# Side-chain replacements in a minibinder against a Polyporales ricin B lectin domain-containing protein

Target sequence: MASGFIDNGIYFIQNIGTGTVADLANGSSDNGTKVQGYSKRELNDPSASAQLWIITRVEHDEYTIRNANSCKYMDIKGGTTVDSTPVVACQGTGHRNQRWAIKRNDKKTAYVQCGEWQYVLLFVDSSETSNRHVCIDASYLDYGWGTENGTPMQIWAGIGPSTVHPLQLWHVVRA

Starting minibinder sequence: NKEEDLNILLEFLDYYVRKEKKTGKLVKDPAKIFIKMLEKAGMVEILEKYGITYEELKKYKTFEEIKEYVLKVFSK

Folding the sequences together gives this model.
């Protein structure tokens, strides 16, 4: 439905579970640069562009997600979809391997106020049908829940848009 | 409903069971992590509804053991 699509624009991509945002490590333009969770910067911060993502709808519910600082595209390290595969930023290929489904979440959970929407970010290769969610890695943090700056963004299996898992849920916040 | 409640708890537990198996690493207090994750999701009331307490859950050393306990509770 048209109301479920994200308009082309520049956004913070903020994790529901951690409150951190998708951040290009050090704002680096190197191919394969880590995408990480990091404390949200104010727009007047010179480093804020590393946390700003140009989201462009390319067909139906598929998007490219491109860092405002480096102009590199959100991608997966090594092209594999196994659990724990890092999310990285790489030069544009024009291929479906840099396409993401950004889908409105089916569940309105108690941690989302009425009228707000949360989204799943799914890496969807045309040859695969499994849900590979962008997720903050929290498995090694006794107290942080993945809130530490530099915590990896990774692909993990999930149940799709009906998830209630806060580490796999995102606000897409227009800058 | 009971089936939906179980599926919610399993979504959280299966996520951490996969991480345990992938890494071979155990967290110090999986019960605390499980409960805090449910709190962040606004779903902690499910535990109270089925009489699942931290005092019982803290006896288990792995998320897999917690999952087994939860499955037993829901099998009644």
């Amino acid at each position: 439905m048209a109301s479920g699509f994200i308009d082309n624009g520049i956004y913070f991509i903020q994790n529901i579970g951690t409150g951190t945002v998708a951040d290009l490590a050090n704002g680096s333009s190197d191919n394969g640069t880590k995408v990480q969770g990091y404390s949200k910067r104010e727009l007047n911060d010179p480093s804020a562009s590393a946390q700003l993502w140009i989201i462009t709808r390319v067909e139906h519910d598929e998007y490219t997600i491109r860092n405002a600082n480096s102009c590199k595209y959100m991608d997966i390290k090594g092209g594999t979809t196994v659990d724990s595969t890092p999310v990285v930023a790489c030069q544009g290929t024009g291929h479906r391997n840099q396409r993401w489904a950004i889908k409105r979440n089916d569940k309105k959970t108690a941690y989302v106020q009425c009228g707000e929407w949360q989204y799943v970010l799914l890496f969807v290769d045309s040859s695969e049908t499994s849900n590979r969610h962008v997720c903050i890695d929290a498995s090694y943090l006794d107290y942080g829940w993945g809130t530490e700056n530099g915590t990896p963004m990774q692909i993990w299996a999930g149940i799709g848009p009906s998830t209630v898992h806060p580490l796999q849920l995102w606000h897409v916040v227009r800058a | 409903n009971k089936e939906e409640d179980l599926n919610i708890l399993l979504e959280f537990l299966d996520y951490y069971v996969r991480k345990e198996k992938k890494t071979g690493k155990l967290v110090k207090d999986p019960a605390k992590i499980f409960i805090k994750m449910l709190e962040k999701a606004g779903m902690v009331e499910i535990l109270e509804k089925y009489g699942i307490t931290y005092e019982e859950l803290k006896k288990y050393k792995t998320f897999e053991e917690i999952k087994e306990y939860v499955l037993k509770v829901f099998s009644k």

The target is a ricin B lectin domain-containing protein from Polyporales, or possibly one domain of it. The site consists mostly of loops and includes the acidic target residues Asp83 and Asp137, the aromatic Trp145 and Trp156, and the segment from Thr163 to Leu167. The 76-residue binder meets it mainly through helices 1 and 2.

All structures and binding outcomes are computed, and none is measured. Each design is made from, and compared with, the best one so far, called the reference.

## Glu4Asp

Binder Glu4, in helix 1, forms a salt bridge with target Lys107. The predicted effect of Glu4Asp on binding is neutral, and the starting design remains the reference. The shorter aspartate keeps the charge but makes no lasting target contact, which suggests that the bridge contributes little.

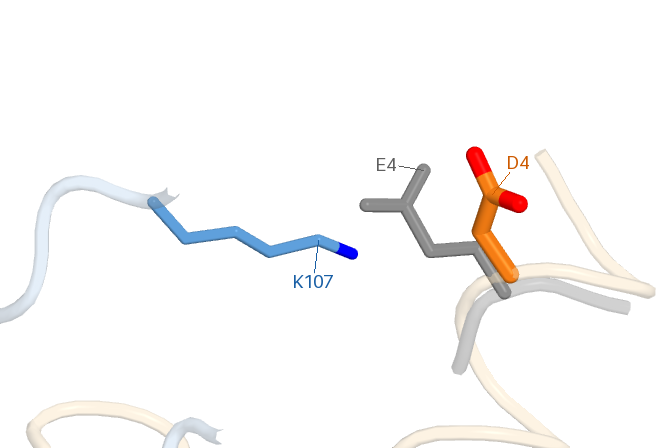
Glu4Asp and target Lys107, with the old side chain in gray, the new one in orange and the target in blue. Dashes in these pictures mark polar contacts in a single prediction; a bond that most other predictions lack is treated as absent in the text.

## Glu4Gln

This replacement gives the same partner of target Lys107 a neutral amide of similar length. The Glu4Gln variant is predicted to bind about as tightly as the reference and is not retained. Gln4 has no persistent target contact, so the charge here also appears dispensable.

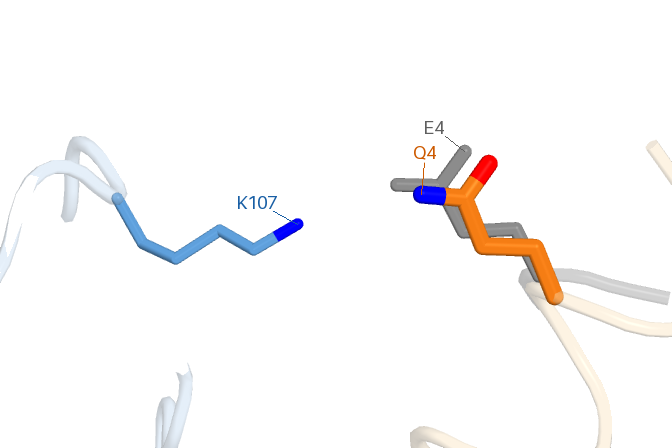
Glu4Gln, shown with target Lys107.

## Lys19Arg

Binder Lys19, in helix 1, pairs with target Asp137 and lies against Ser139 and Trp156. With Lys19Arg installed, the design is predicted to be a superior binder and becomes the reference.

Arg19 keeps the salt bridge and the contact with target Trp156. Its flat guanidinium group may suit a place between a carboxylate and an aromatic ring. Shifts elsewhere may also matter: binder Tyr16 gains packing and a hydrogen bond with target His165, binder Lys22 reaches target Trp156, and binder Glu4 loses its bridge.

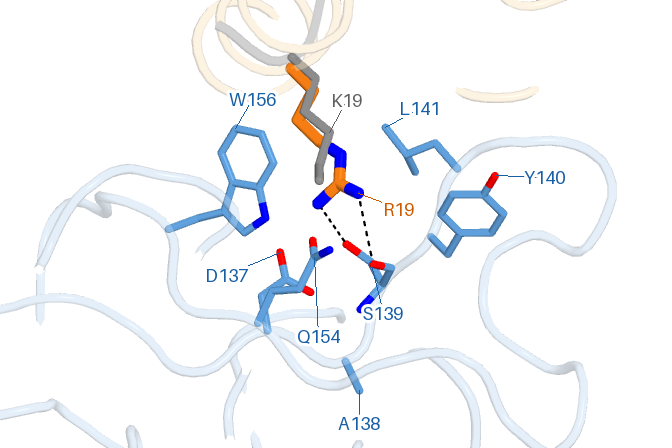
Lys19Arg, with target residues including Asp137, Ser139 and Trp156.

## Ala41Tyr

Binder Ala41, in helix 2, rests against target Pro166. Swapping in tyrosine gives a much weaker predicted binder, so alanine stays. The variant cannot be placed reliably on the target. A space suited to a methyl group may be too small for a phenol ring.

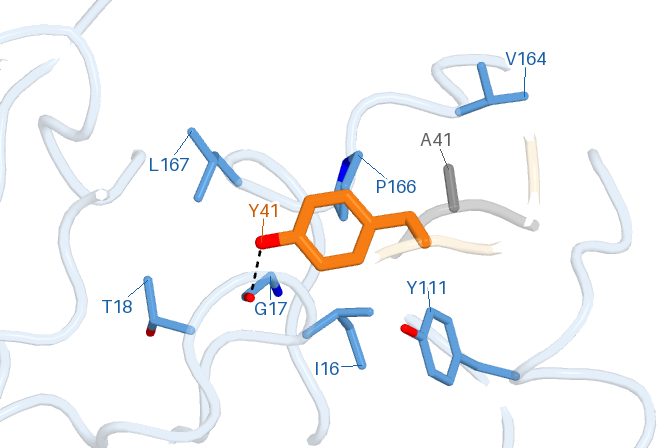
Ala41Tyr, with target residues including Gly17, Tyr111 and Pro166.

## Tyr16Leu

Binder Tyr16, in helix 1, contacts target Leu141 and His165 and hydrogen-bonds to the latter. The computed effect of Tyr16Leu on binding is detrimental, and the reference stands. Leu16 only grazes target Leu141, and binder Lys32 leaves target Trp145. Leucine has no hydroxyl and probably lacks the reach to engage the histidine.

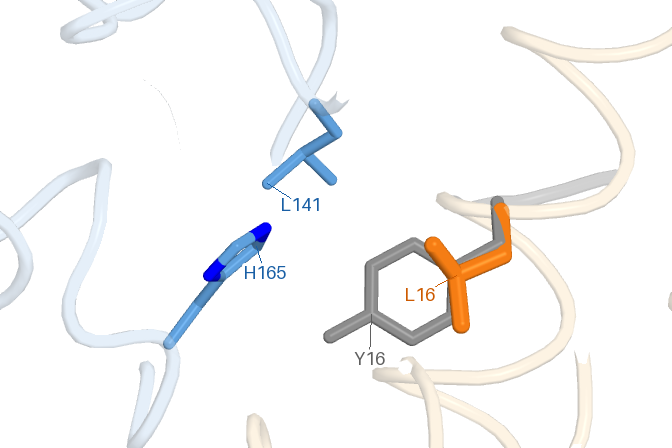
Tyr16Leu, with target Leu141 and His165.

## Tyr16Lys

Here a flexible cation replaces the same ring beside target Leu141 and His165. The Tyr16Lys variant is predicted to bind less tightly than the reference and is set aside. Lys16 makes only marginal contact with target Tyr140, suggesting that length and a hydrogen-bond donor cannot substitute for the phenol.

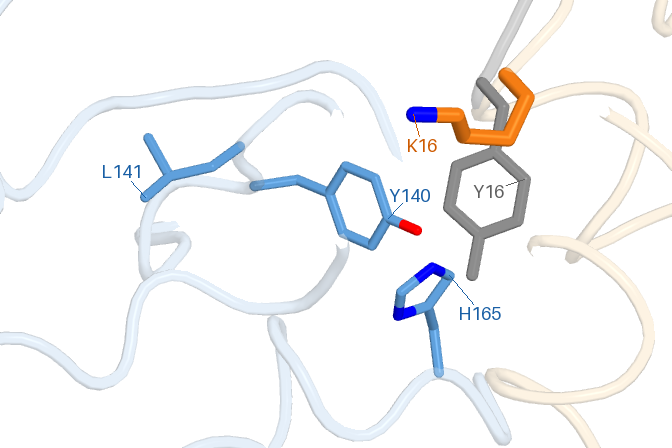
Tyr16Lys, with target Tyr140, Leu141 and His165.

## Tyr15Leu

In the reference, binder Tyr15 of helix 1 sits against target Trp156 and His165. With Tyr15Leu in place, the design is expected to bind better, and it is carried forward together with Arg19.

Leu15 keeps both contacts, and binder Glu11 gains a hydrogen bond to the backbone of target His165. A smaller hydrophobic side chain may let the helix settle more favorably against this loop.

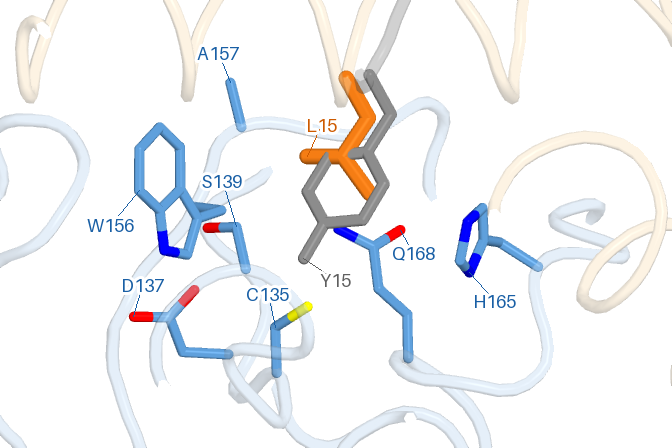
Tyr15Leu, with target residues including Cys135, Trp156 and His165.

## Tyr16Gln

Binder Tyr16 still packs against and hydrogen-bonds to target His165. Swapping in glutamine leaves a far weaker predicted binder, and tyrosine is kept.

Gln16 merely brushes target Ala138. Binder Arg19 gains contact with target Ser139, but binder Glu11 loses its new backbone bond and binder Ile33 leaves target Trp145. As with leucine and lysine, the likely cost is losing the hold on the histidine.

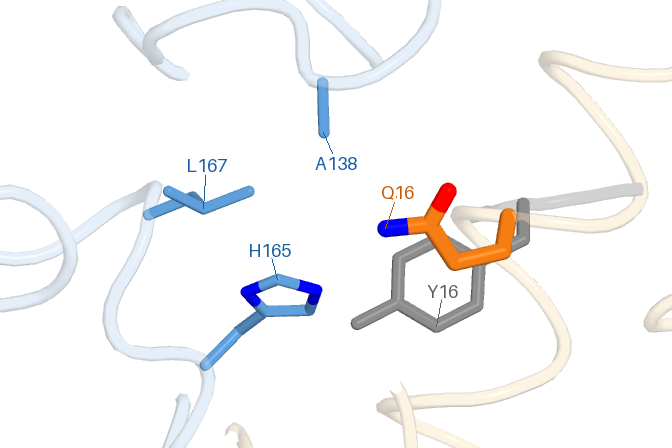
Tyr16Gln, with target Ala138, His165 and Leu167.

## Lys22His

Binder Lys22, in helix 1, leans on target Trp156. The modelled effect of Lys22His on binding is neutral, so lysine remains.

His22 touches target Trp156 and Asp83 and hydrogen-bonds to Ser84 and the Asp83 backbone. The backbone of binder Ala41 also bonds to target Tyr111, while binder Met37 loses target His165. The added polar contacts may only repay the cost of displacing water.

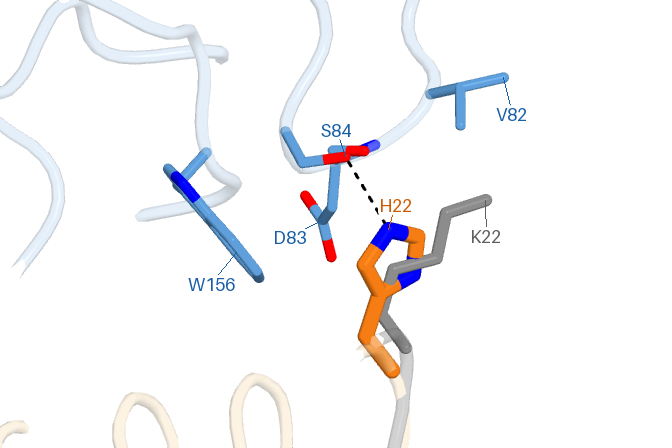
Lys22His, with target Val82, Asp83, Ser84 and Trp156.

## Asp29Met

Binder Asp29 lies in a loop and has no stable target contact. The Asp29Met variant is predicted to bind much less tightly than the reference and is discarded. Its binding mode is uncertain, and contacts do not explain the loss. Aspartate may support the binder's own structure ahead of helix 2.

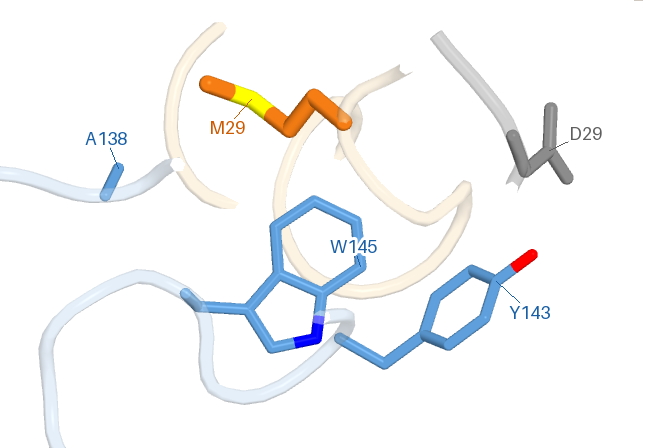
Asp29Met laid onto the earlier design's pose, with target Ala138, Tyr143 and Trp145.

## Arg18Tyr

Binder Arg18, in helix 1, forms a salt bridge with target Asp83 and both touches target Ala157 and hydrogen-bonds to its backbone. With Arg18Tyr installed, the design is predicted to be a markedly inferior binder and is not kept.

Tyr18 touches both residues and hydrogen-bonds to the aspartate, but the charge pair and backbone bond are gone, which probably accounts for much of the loss. Binder Leu15 and Lys22 also leave target Trp156, and binder Glu11 loses its bond to target His165.

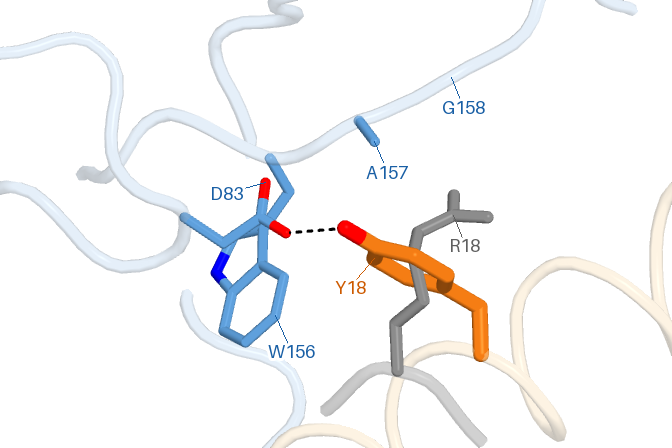
Arg18Tyr, with target Asp83, Trp156, Ala157 and Gly158.

## Leu15Met

Binder Leu15 contacts target Trp156 and His165. Exchanging it for methionine yields a weaker predicted binder, so leucine stays.

Met15 keeps target His165 but trades Trp156 for Gln168. Binder Arg19 gains target Ala138, while binder Glu11 loses its bond to the target His165 backbone. Compact, branched leucine seems to accommodate that bond better than methionine or tyrosine does.

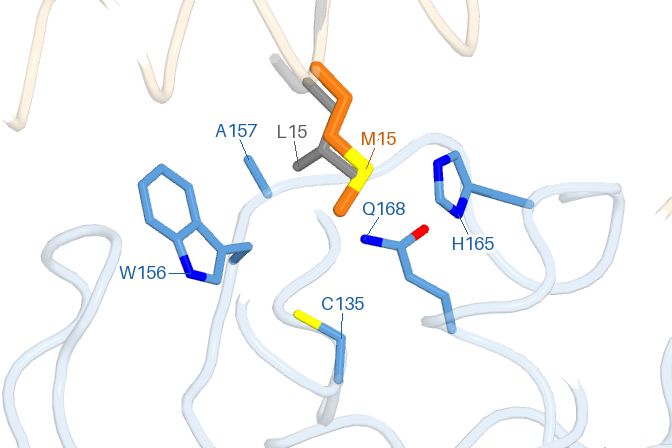
Leu15Met, with target residues including Trp156, His165 and Gln168.

## Glu11Tyr

Binder Glu11, in helix 1, lies against target Ile159 and Thr163 and hydrogen-bonds to Thr163 and the backbone of Val164 and His165. The predicted effect of Glu11Tyr on binding is strongly detrimental, and glutamate is retained. No dependable bound arrangement emerges. A bulky phenol probably cannot reproduce the carboxylate's bonding to this loop.

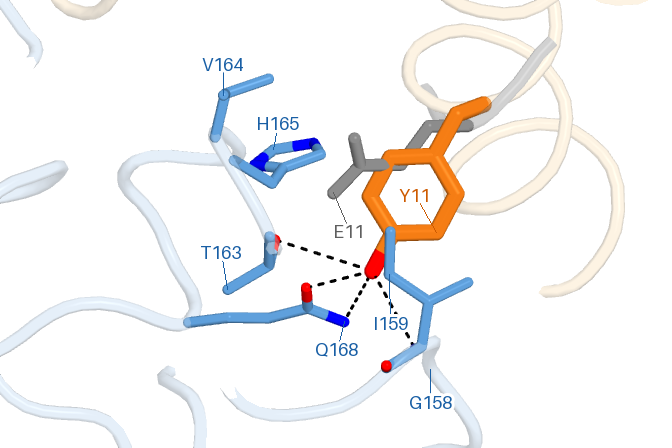
Glu11Tyr, with target residues including Ile159, Thr163, Val164 and His165.

## Phe12Arg

Binder Phe12, in helix 1, covers target Val164, His165 and Pro166. The Phe12Arg variant is computed to bind far less tightly than the reference and is dropped. Its position on the target is unresolved. Burying a charge against this largely nonpolar patch is a plausible penalty.

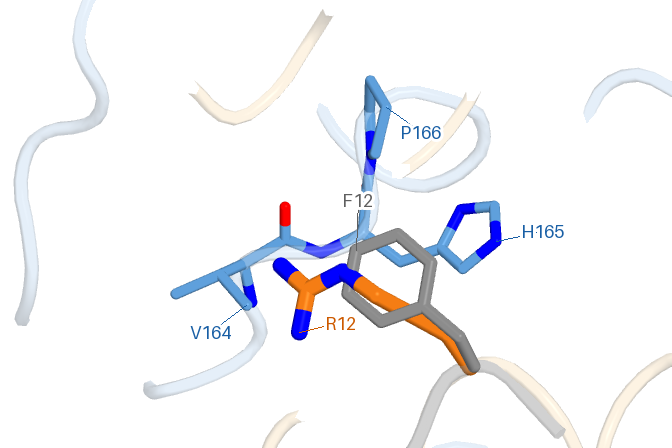
Phe12Arg laid onto the earlier design's pose, with target Val164, His165 and Pro166.

## Met37Phe

Binder Met37, in helix 2, touches target His165 and Leu167. With Met37Phe installed, the design is expected to be a stronger binder and becomes the reference.

Phe37 keeps those contacts and adds target Gly17, Trp145 and Pro166, suggesting that a broad, rigid ring fills the space between these loops better. Target Trp145 also changes partners, gaining binder Tyr16 and Arg19 and losing binder Lys32 and Lys36.

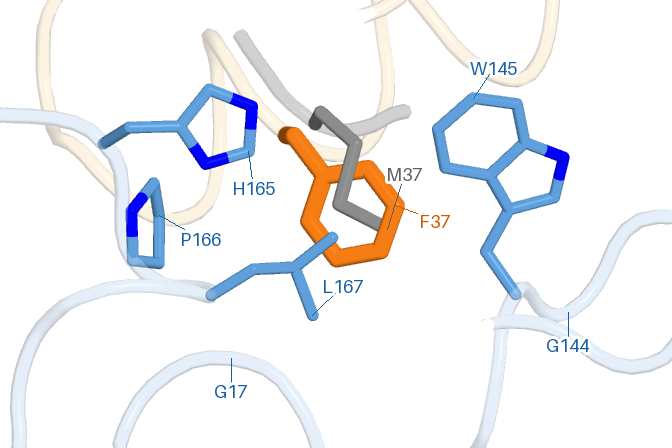
Met37Phe, with target residues including Gly17, Trp145, His165, Pro166 and Leu167.

## Arg18Phe

Binder Arg18 retains its salt bridge to target Asp83 and its contacts with target Ala157. Swapping in phenylalanine produces a much weaker predicted binder, and the reference is unchanged. The modelled complex is too uncertain to assign contacts. Like tyrosine, phenylalanine lacks the positive charge that this position appears to need.

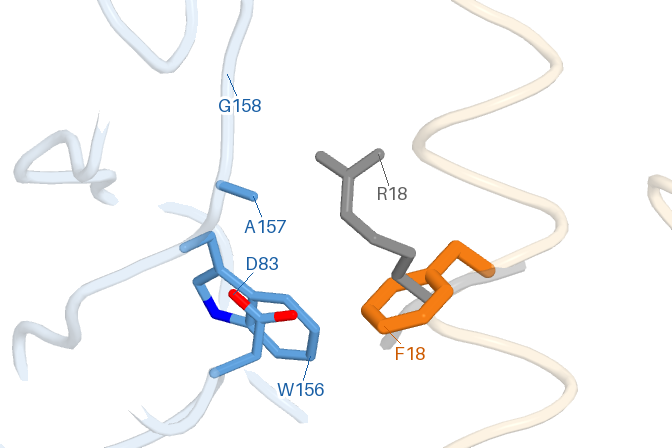
Arg18Phe, with target Asp83, Trp156, Ala157 and Gly158.

## Tyr15Leu + Lys19Arg + Met37Phe

The best design overall carries Tyr15Leu + Lys19Arg + Met37Phe. It is predicted to bind far better than the starting design, and its interface is modelled with confidence.

Final sequence: NKEEDLNILLEFLDLYVRREKKTGKLVKDPAKIFIKFLEKAGMVEILEKYGITYEELKKYKTFEEIKEYVLKVFSK

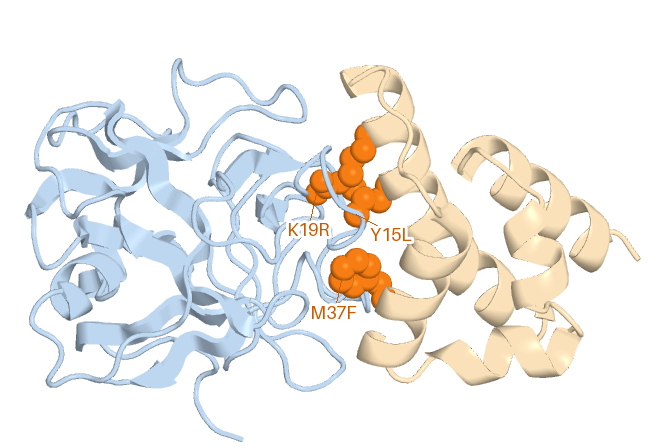
The whole final complex, with the target in pale blue, the binder in pale orange and the side chains that differ from the start as orange spheres.

The predictions favor a binder that closely fits the target loop from Thr163 to Leu167. On the binder, this means glutamate at 11 for hydrogen bonds to the loop backbone, phenylalanine at 12 and 37 for broad nonpolar packing, and a small residue at 41. Tyrosine at 16 engages target His165 and Trp145, while compact leucine at 15 fits against target His165 and Trp156. Arginines at binder positions 18 and 19 complement target Asp83 and Asp137, respectively.

Binder positions 4 and 22 tolerate the replacements tried, without predicted gain. The predictions disfavor aromatic rings at 11, 18 and 41, arginine at 12, methionine in place of leucine at 15, and loss of the phenol at 16. They also favor keeping binder Asp29 over methionine, even though that aspartate makes no lasting contact with the target.